# Side-chain swaps in a nanobody against a P-II nitrogen regulator

The target is a P-II family nitrogen regulator from Eubacteriales, and the binder is a nanobody (VHH). All structures and binding outcomes here come from computation, and none is measured.

Target sequence: MQLLVIVLNKVEKLDSLLEKLMEKGIGGATILSSTGMARELAKHIEDYPIFGSIRFLINPDRKESKTIFMVLKDEQVDLVKKVVREVVGDLSQPDTAIMFTLPVLSAEGVGF

Starting design: EVQLVESGGGLVQAGGSLRLSCVASGITIRSHLLAWYRQPPGNERDWVATILRGRIDYADSVKGRFTVSRDNAKNTLYLQMNSLEPEDTATYYCWDLQSNIWGQGTLVTVSS

Co-folded model of the target and the binder:
Amino acid sequence: MQLLVIVLNKVEKLDSLLEKLMEKGIGGATILSSTGMARELAKHIEDYPIFGSIRFLINPDRKESKTIFMVLKDEQVDLVKKVVREVVGDLSQPDTAIMFTLPVLSAEGVGF
Amino acid sequence: EVQLVESGGGLVQAGGSLRLSCVASGITIRSHLLAWYRQPPGNERDWVATILRGRIDYADSVKGRFTVSRDNAKNTLYLQMNSLEPEDTATYYCWDLQSNIWGQGTLVTVSS
């Protein structure tokens, strides 16, 4: 078993990704909203002029990411990675997605 | 514990109609990503329909004949099947993406 972590910066692609996974019957996904490091640092930096801080707070281009955790069988991992690349495109491009895996020793509350 | 229980299957003549129900517990179907699948005798499970938030997508083989709906108050997902054909004979399952839990299935037999 592996945990596949997908940090999806192209959030407009989330529904397309989920749809393809659902059509393949690949489940066990948890989706979280996440905040980029630059936005968190701007919230806590008080040495910028107040005008700059106000502009950050009202900036409509605030980056939000979706982080997807999937507990997968080892044989499913390459298939899901392929789907991610098909939906999101070239991951070497900026602001697309990051994905990596971790070993899972045991899991509960998820069907296999 | 997440549990999905399908019902409403049975024997029906070609051209007939059935409505399947999937009653959920341990999840709220409004906030979950759900699908209908079917497994014809001696075959693999086939995707039937996906419920992704407010969007419902259908397999080409069932478009115009099958309709998915849900009743959030009853925590129930429905599959209305019209103009049934012998090739619709299968065990029908509902499935939750997030938990990766399948129901036990309900058998639909369409006689010629």

Residues are numbered sequentially along each chain, without an antibody numbering scheme.

The starting design sits against a target helix carrying Asp15, Leu18, Glu19, Met22 and Glu23. The binder's Leu33 (CDR1), Thr50 and Leu52 (CDR2), and Trp47 (framework) cover this helix, while its Tyr37 hydrogen-bonds to the backbone at the helix end. Binder Arg53 and Arg55 form salt bridges with target Asp15 and Glu19, respectively.

In CDR3, Trp95 and Leu97 reach from target Met22 onto the following glycine-rich loop, and Ser99 and Asn100 meet Gly111 near the target's C-terminus. This design is the first parent sequence, and a mutant replaces the parent only when predicted to bind better.

## 1. p.Leu34Asp

The p.Leu34Asp mutant, set against the parent sequence, is predicted to be a far weaker binder. Leu34 in CDR1 only grazes target Met22, yet with aspartate the complex has no reliable placement. So small a contact hardly explains the loss. This position usually points into the nanobody core, where a charge may disturb the fold.

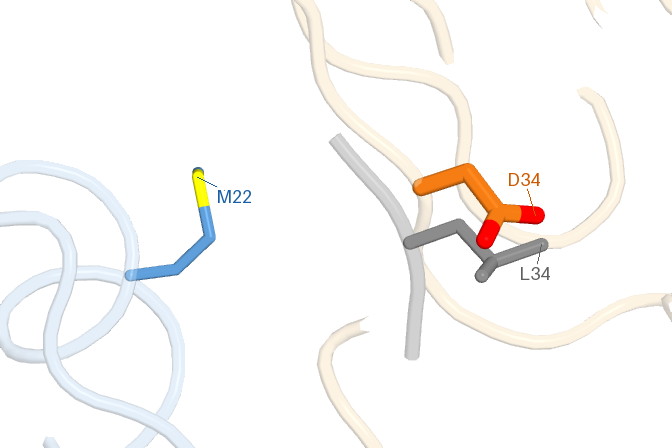
The p.Leu34Asp swap near target Met22, with the old side chain gray, the new one orange and target residues blue. These views use one predicted model apiece and draw its polar contacts as dashes; only those that persist from model to model count as bonds in the text.

## 2. p.Asn100Phe

One would expect p.Asn100Phe to bind much more weakly than the parent sequence. Asn100 in CDR3 rests against target Gly27 and Gly111 and hydrogen-bonds to the Gly111 backbone. With phenylalanine, no dependable binding geometry emerges. The ring cannot make that bond and may be too bulky so close to the target's main chain.

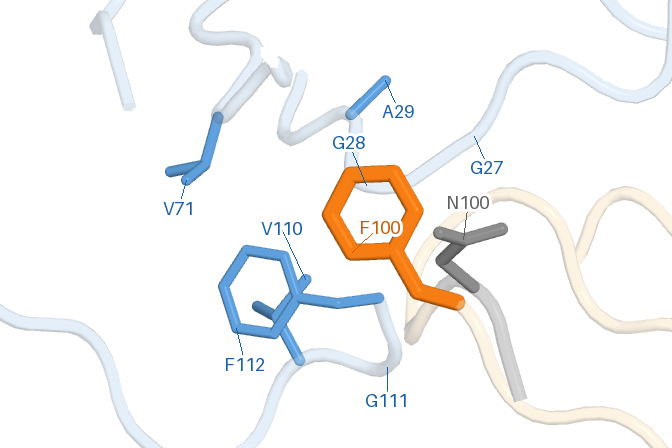
The p.Asn100Phe swap laid onto the parent's pose, near target Gly27, Gly28 and Gly111.

## 3. p.Leu52Trp

If the binder carries p.Leu52Trp, it is predicted to bind far less strongly. Leu52 in CDR2 lies against Asp15 and Leu18 of the target helix, whereas the tryptophan mutant finds no convincing position. Both side chains are hydrophobic, so size or shape is the likelier problem.

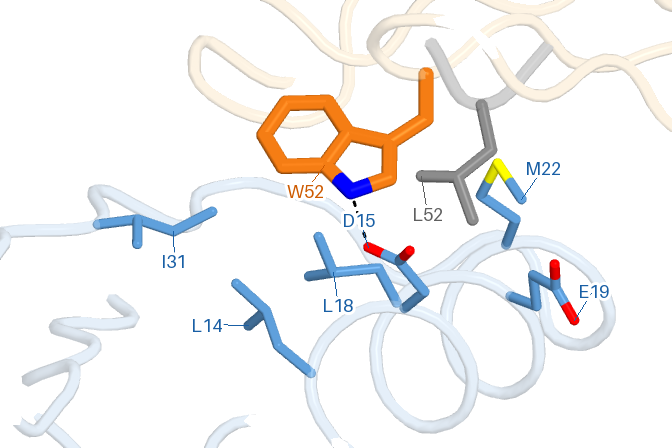
The p.Leu52Trp swap beside target Asp15, Leu18, Glu19 and Met22.

## 4. p.Asp57Glu

For predicted binding, p.Asp57Glu is neutral. Asp57 in CDR2 sits close to the similarly charged target Glu19, and so does the glutamate. Lengthening the side chain presumably leaves any repulsion in place. The parent keeps Asp57.

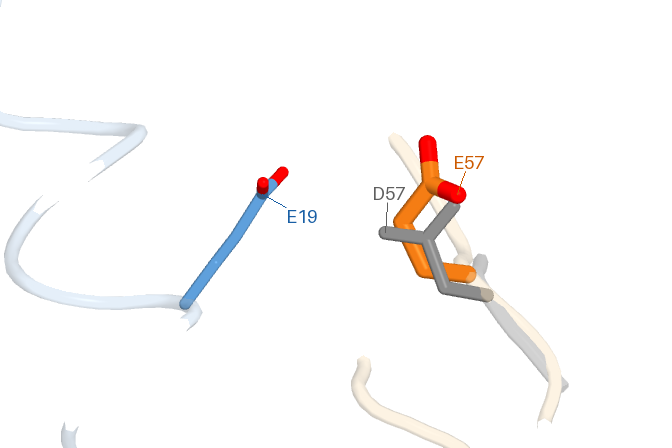
The p.Asp57Glu swap next to target Glu19.

## 5. p.Trp95Asn

Judged against the parent sequence, p.Trp95Asn confers greatly diminished binding in the model. Trp95 in CDR3 spreads across target Met22, Gly25, Ile26 and Gly27, and with asparagine the docking becomes uncertain. Glycines leave the backbone exposed for a flat ring to lie on, and a small amide probably cannot cover that area.

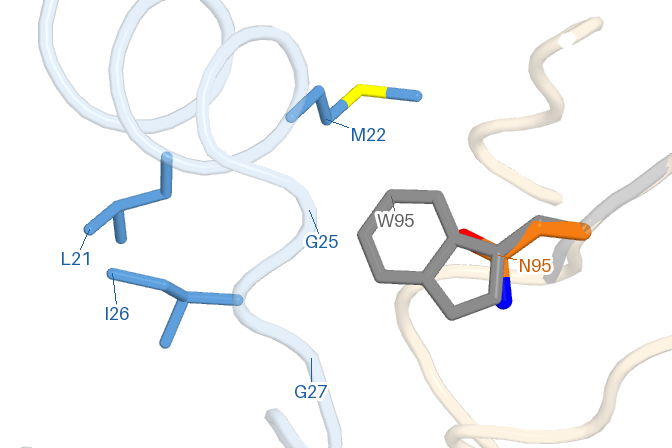
The p.Trp95Asn swap laid onto the parent's pose, over target Met22, Gly25, Ile26 and Gly27.

## 6. p.Asn100Val

With p.Asn100Val, the result is a much looser predicted binder than the parent sequence. No trustworthy arrangement replaces the contacts of Asn100 with target Gly27 and Gly111. Valine is close to asparagine in size, so bulk alone seems an inadequate explanation here. Like phenylalanine, it has no side-chain donor for the Gly111 backbone.

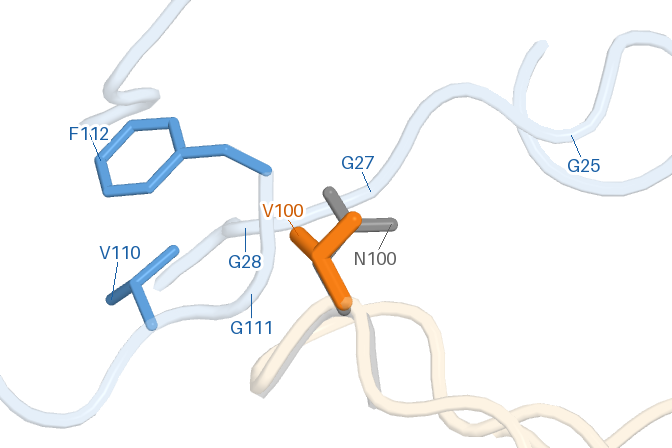
The p.Asn100Val swap laid onto the parent's pose, near target Gly27, Gly28 and Gly111.

## 7. p.Trp95Val

Next to the parent sequence, the p.Trp95Val mutant is computed to be a far weaker binder. Tryptophan spans target Met22 and the adjoining loop, while valine leaves the binder without a well-defined placement. Together with the asparagine result, this suggests that the position needs a broad surface as well as hydrophobicity.

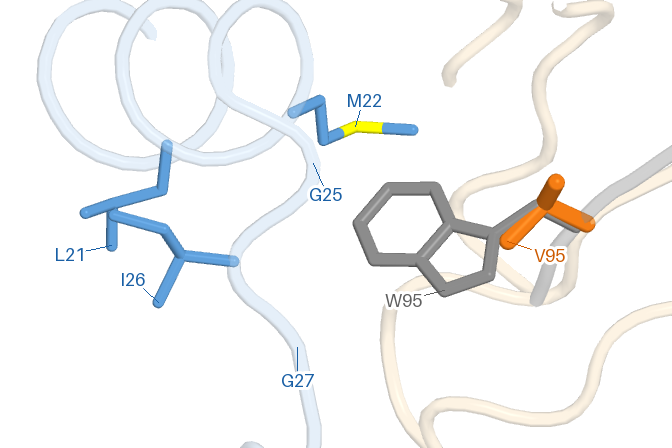
The p.Trp95Val swap laid onto the parent's pose, over target Met22, Gly25, Ile26 and Gly27.

## 8. p.Leu52Gln

One would expect p.Leu52Gln to bind far more weakly than the parent sequence. Leucine nestles against target Asp15 and Leu18, but the glutamine mutant yields no credible complex. Glutamine is roughly comparable in size, so its polar tip may be a poor partner for Leu18.

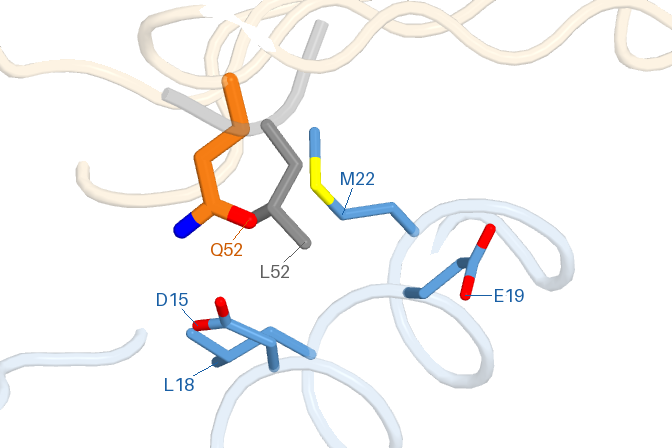
The p.Leu52Gln swap laid onto the parent's pose, beside target Asp15, Leu18, Glu19 and Met22.

## 9. p.Asn100Asp

Given p.Asn100Asp, the nanobody is predicted to bind less strongly. Aspartate still touches target Gly27 but loses both the contact and the hydrogen bond with Gly111. Binder Leu97 also slips off Gly27. Aspartate keeps the shape of asparagine without its NH2 group, which points to hydrogen-bond donation as important, though the new charge may also contribute.

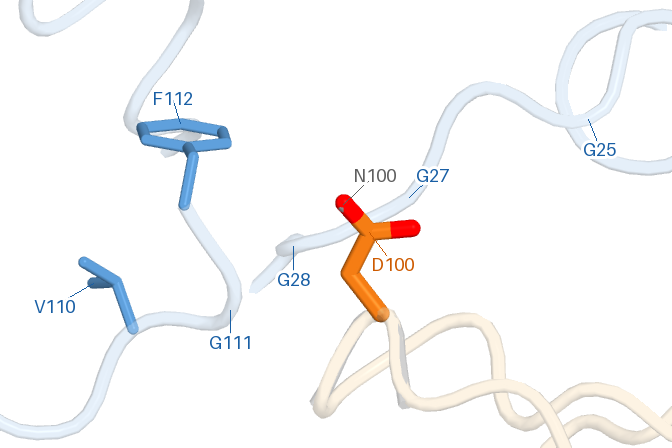
The p.Asn100Asp swap near target Gly27, Gly28 and Gly111.

## 10. p.Thr50Ile

For modelled binding, p.Thr50Ile is beneficial. Thr50 in CDR2 touches target Met22, and isoleucine keeps that contact while also reaching Glu23. Elsewhere, binder Tyr37 no longer rests on target Gly25, nor Leu97 on Gly27. The larger nonpolar side chain probably covers the methionine and the aliphatic stem of the glutamate well enough to outweigh these losses. Ile50 enters the parent sequence.

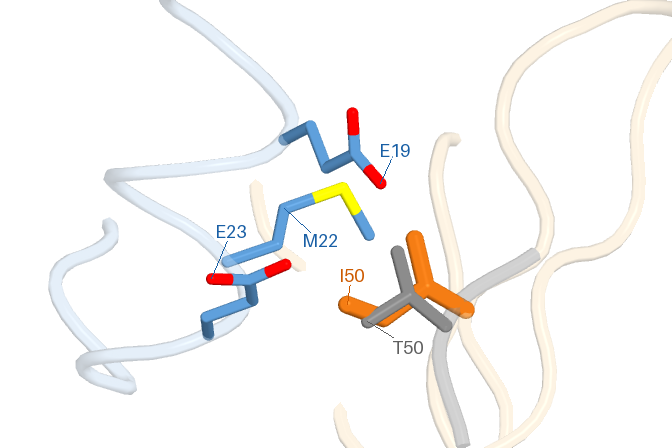
The p.Thr50Ile swap beside target Glu19, Met22 and Glu23.

## 11. p.Arg53Trp

Against the parent sequence, now carrying Ile50, p.Arg53Trp confers essentially no change in predicted binding. The salt bridge from Arg53 in CDR2 to target Asp15 becomes a hydrogen bond from tryptophan. A neutral donor can apparently stand in for the positive charge. With no gain, Arg53 stays.

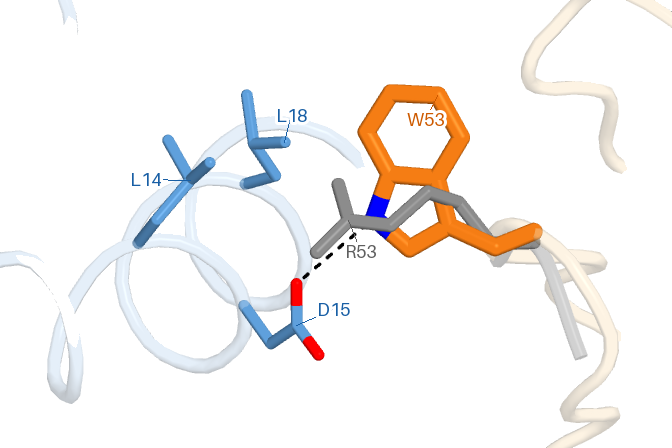
The p.Arg53Trp swap near target Leu14, Asp15 and Leu18.

## 12. p.Ile50His

The p.Ile50His swap produces a looser predicted binder than the parent sequence. Isoleucine touches target Met22 and Glu23, whereas histidine keeps Met22 and trades Glu23 for Glu19. The flat, polar ring seems to fit this part of the helix less well than a branched hydrocarbon.

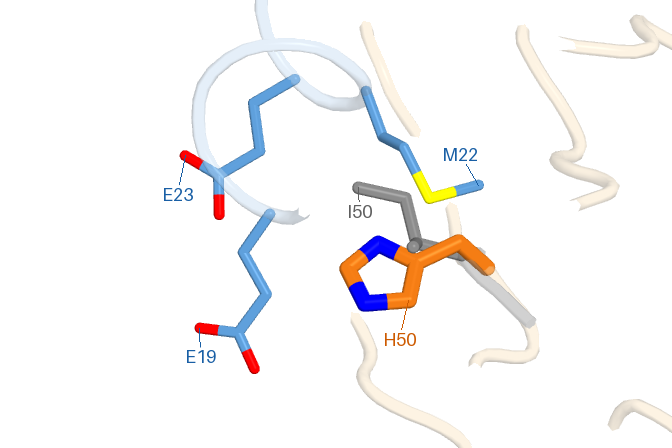
The p.Ile50His swap beside target Glu19, Met22 and Glu23.

## 13. p.Asn100His

The p.Asn100His mutant is modelled as a weaker binder than the parent sequence. Histidine retains the contacts with target Gly27 and Gly111 but lacks the hydrogen bond to the Gly111 backbone. Although histidine can donate such bonds, its ring presumably holds the donor in an unsuitable position.

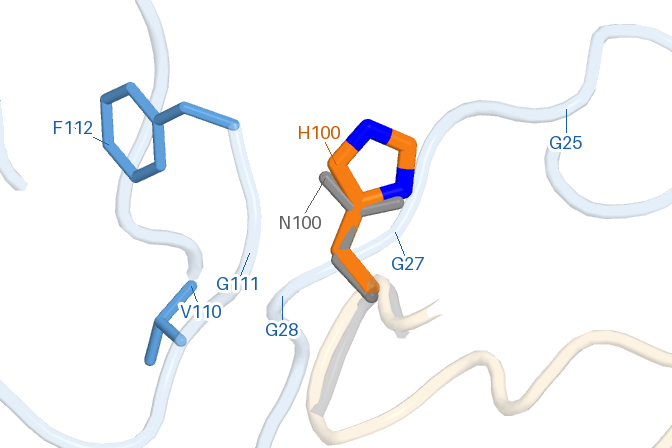
The p.Asn100His swap near target Gly27, Gly28 and Gly111.

## 14. p.Leu52Lys

One would expect p.Leu52Lys to bind more weakly than the parent sequence. In the current parent, Leu52 lies against target Asp15, Leu18 and Glu19. Lysine exchanges this packing for a salt bridge with Glu19. Meanwhile, binder Arg53 and Arg55 lose their bridges to Asp15 and Glu19, and Leu97 loses touch with target Ala29. The added charge appears to displace existing pairings while giving up nonpolar contact.

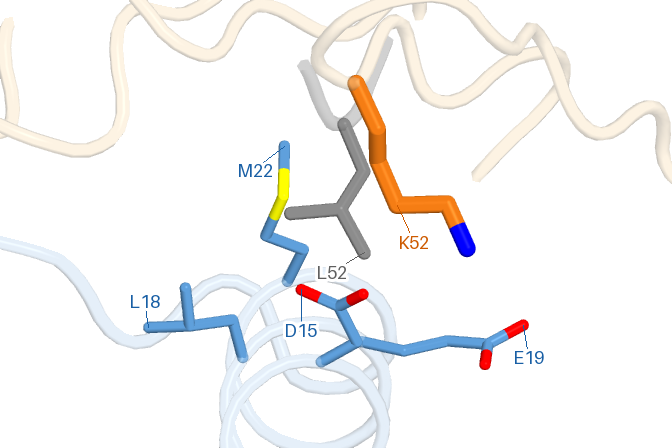
The p.Leu52Lys swap beside target Asp15, Leu18, Glu19 and Met22.

## 15. p.Arg53Met

If the binder takes p.Arg53Met, it is predicted to bind less strongly. Arginine pairs with target Asp15, but methionine makes no lasting contact with the target. Binder Arg55 picks up a salt bridge to Asp15, while Leu52 comes away from Asp15 and Leu18. A donor at position 53, whether arginine or tryptophan, may help hold this loop against the helix.

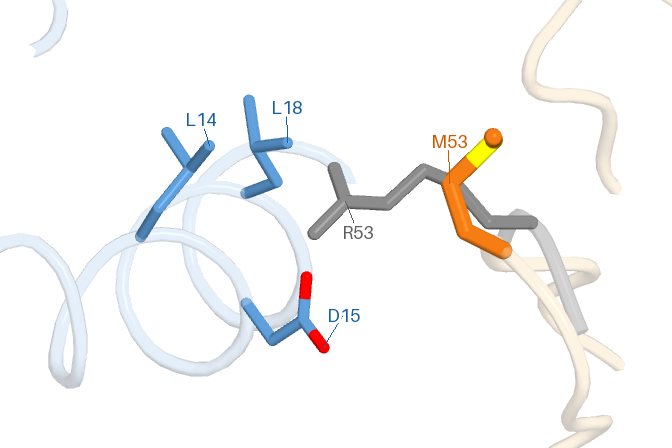
The p.Arg53Met swap near target Leu14, Asp15 and Leu18.

## 16. p.Ile50Ser

For computed binding, p.Ile50Ser is detrimental. Serine still touches target Met22 but falls short of Glu23, which isoleucine reaches. Threonine, histidine and serine all lack that contact and all trail isoleucine, suggesting that nonpolar coverage of both residues matters.

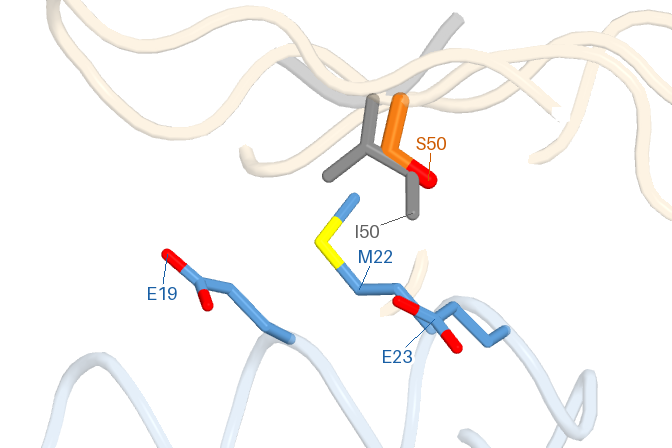
The p.Ile50Ser swap beside target Glu19, Met22 and Glu23.

## 17. p.Leu97Phe

Judged against the parent sequence, p.Leu97Phe confers improved predicted binding. Leu97 in CDR3 touches target Met22 and Ala29 and shares a main-chain hydrogen bond with Gly28. Phenylalanine preserves these and adds Leu18, Leu21, Ile26 and Gly27, while binder Gln98 settles against Ala29. The ring probably fills a hydrophobic hollow between helix and strand that leucine only partly occupies. Phe97 joins Ile50 in the parent sequence.

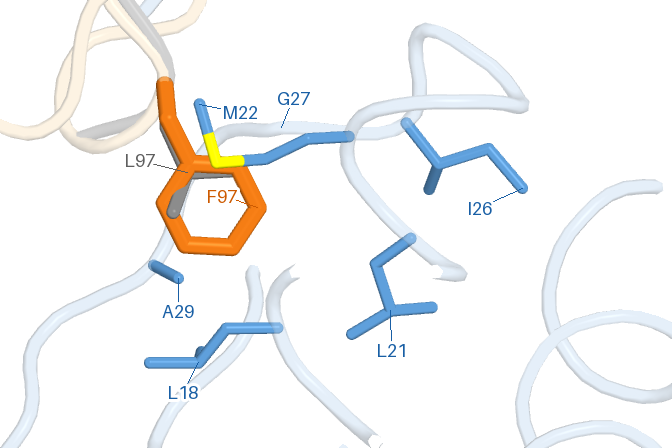
The p.Leu97Phe swap among target Leu18, Leu21, Met22, Ile26, Gly27 and Ala29.

## 18. p.Arg53Glu

With p.Arg53Glu, the nanobody is expected to be a far looser binder than the parent sequence. Arginine forms a salt bridge with target Asp15, and the glutamate mutant cannot be placed with any assurance. Reversing the charge likely turns attraction into repulsion on an already acidic helix.

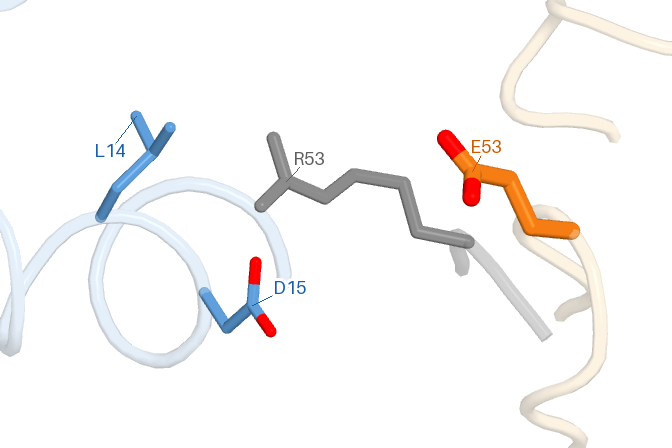
The p.Arg53Glu swap laid onto the parent's pose, near target Leu14 and Asp15.

## The resulting design

The best design overall is p.Thr50Ile/p.Leu97Phe. It is predicted to bind far better than the starting design, and its interface is modelled with confidence.

Final sequence: EVQLVESGGGLVQAGGSLRLSCVASGITIRSHLLAWYRQPPGNERDWVAIILRGRIDYADSVKGRFTVSRDNAKNTLYLQMNSLEPEDTATYYCWDFQSNIWGQGTLVTVSS

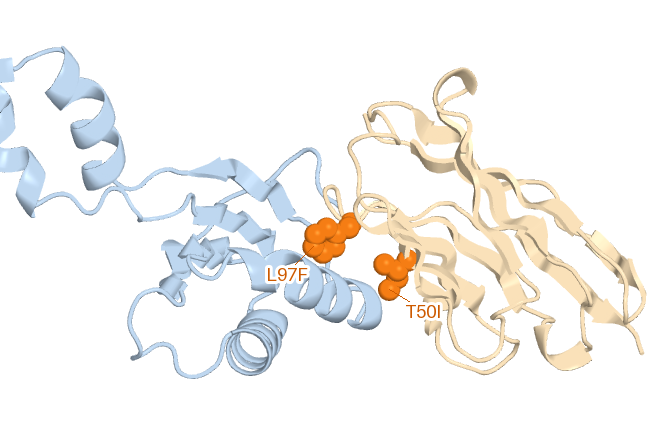
The whole final complex, with the target pale blue, the binder pale orange and the side chains that differ from the start as orange spheres.

## What this target wants from a binder

The predictions favor close nonpolar coverage around target Met22. That means isoleucine at binder position 50 to span Met22 and Glu23, leucine at 52 against Leu18, tryptophan at 95 across the glycine-rich loop, and phenylalanine at 97 reaching toward Leu18, Leu21 and Ile26.

At the edges, they favor well-placed hydrogen-bond donors: asparagine at 100 for the target's Gly111 backbone, and arginine or tryptophan at 53 for Asp15. Binder Leu33, Tyr37, Trp47 and Arg55 also contribute contacts, as do the main-chain hydrogen bonds of residues 98 and 99, but these positions remain untested. Aspartate and glutamate fare alike at 57.

The predictions argue against small side chains at 95, polar ones at 50, bulky or polar ones at 52, and any swap at 100 that gives up the backbone hydrogen bond. They also disfavor a side chain at 53 that cannot donate to Asp15, especially an acidic one, and aspartate at the probably buried position 34.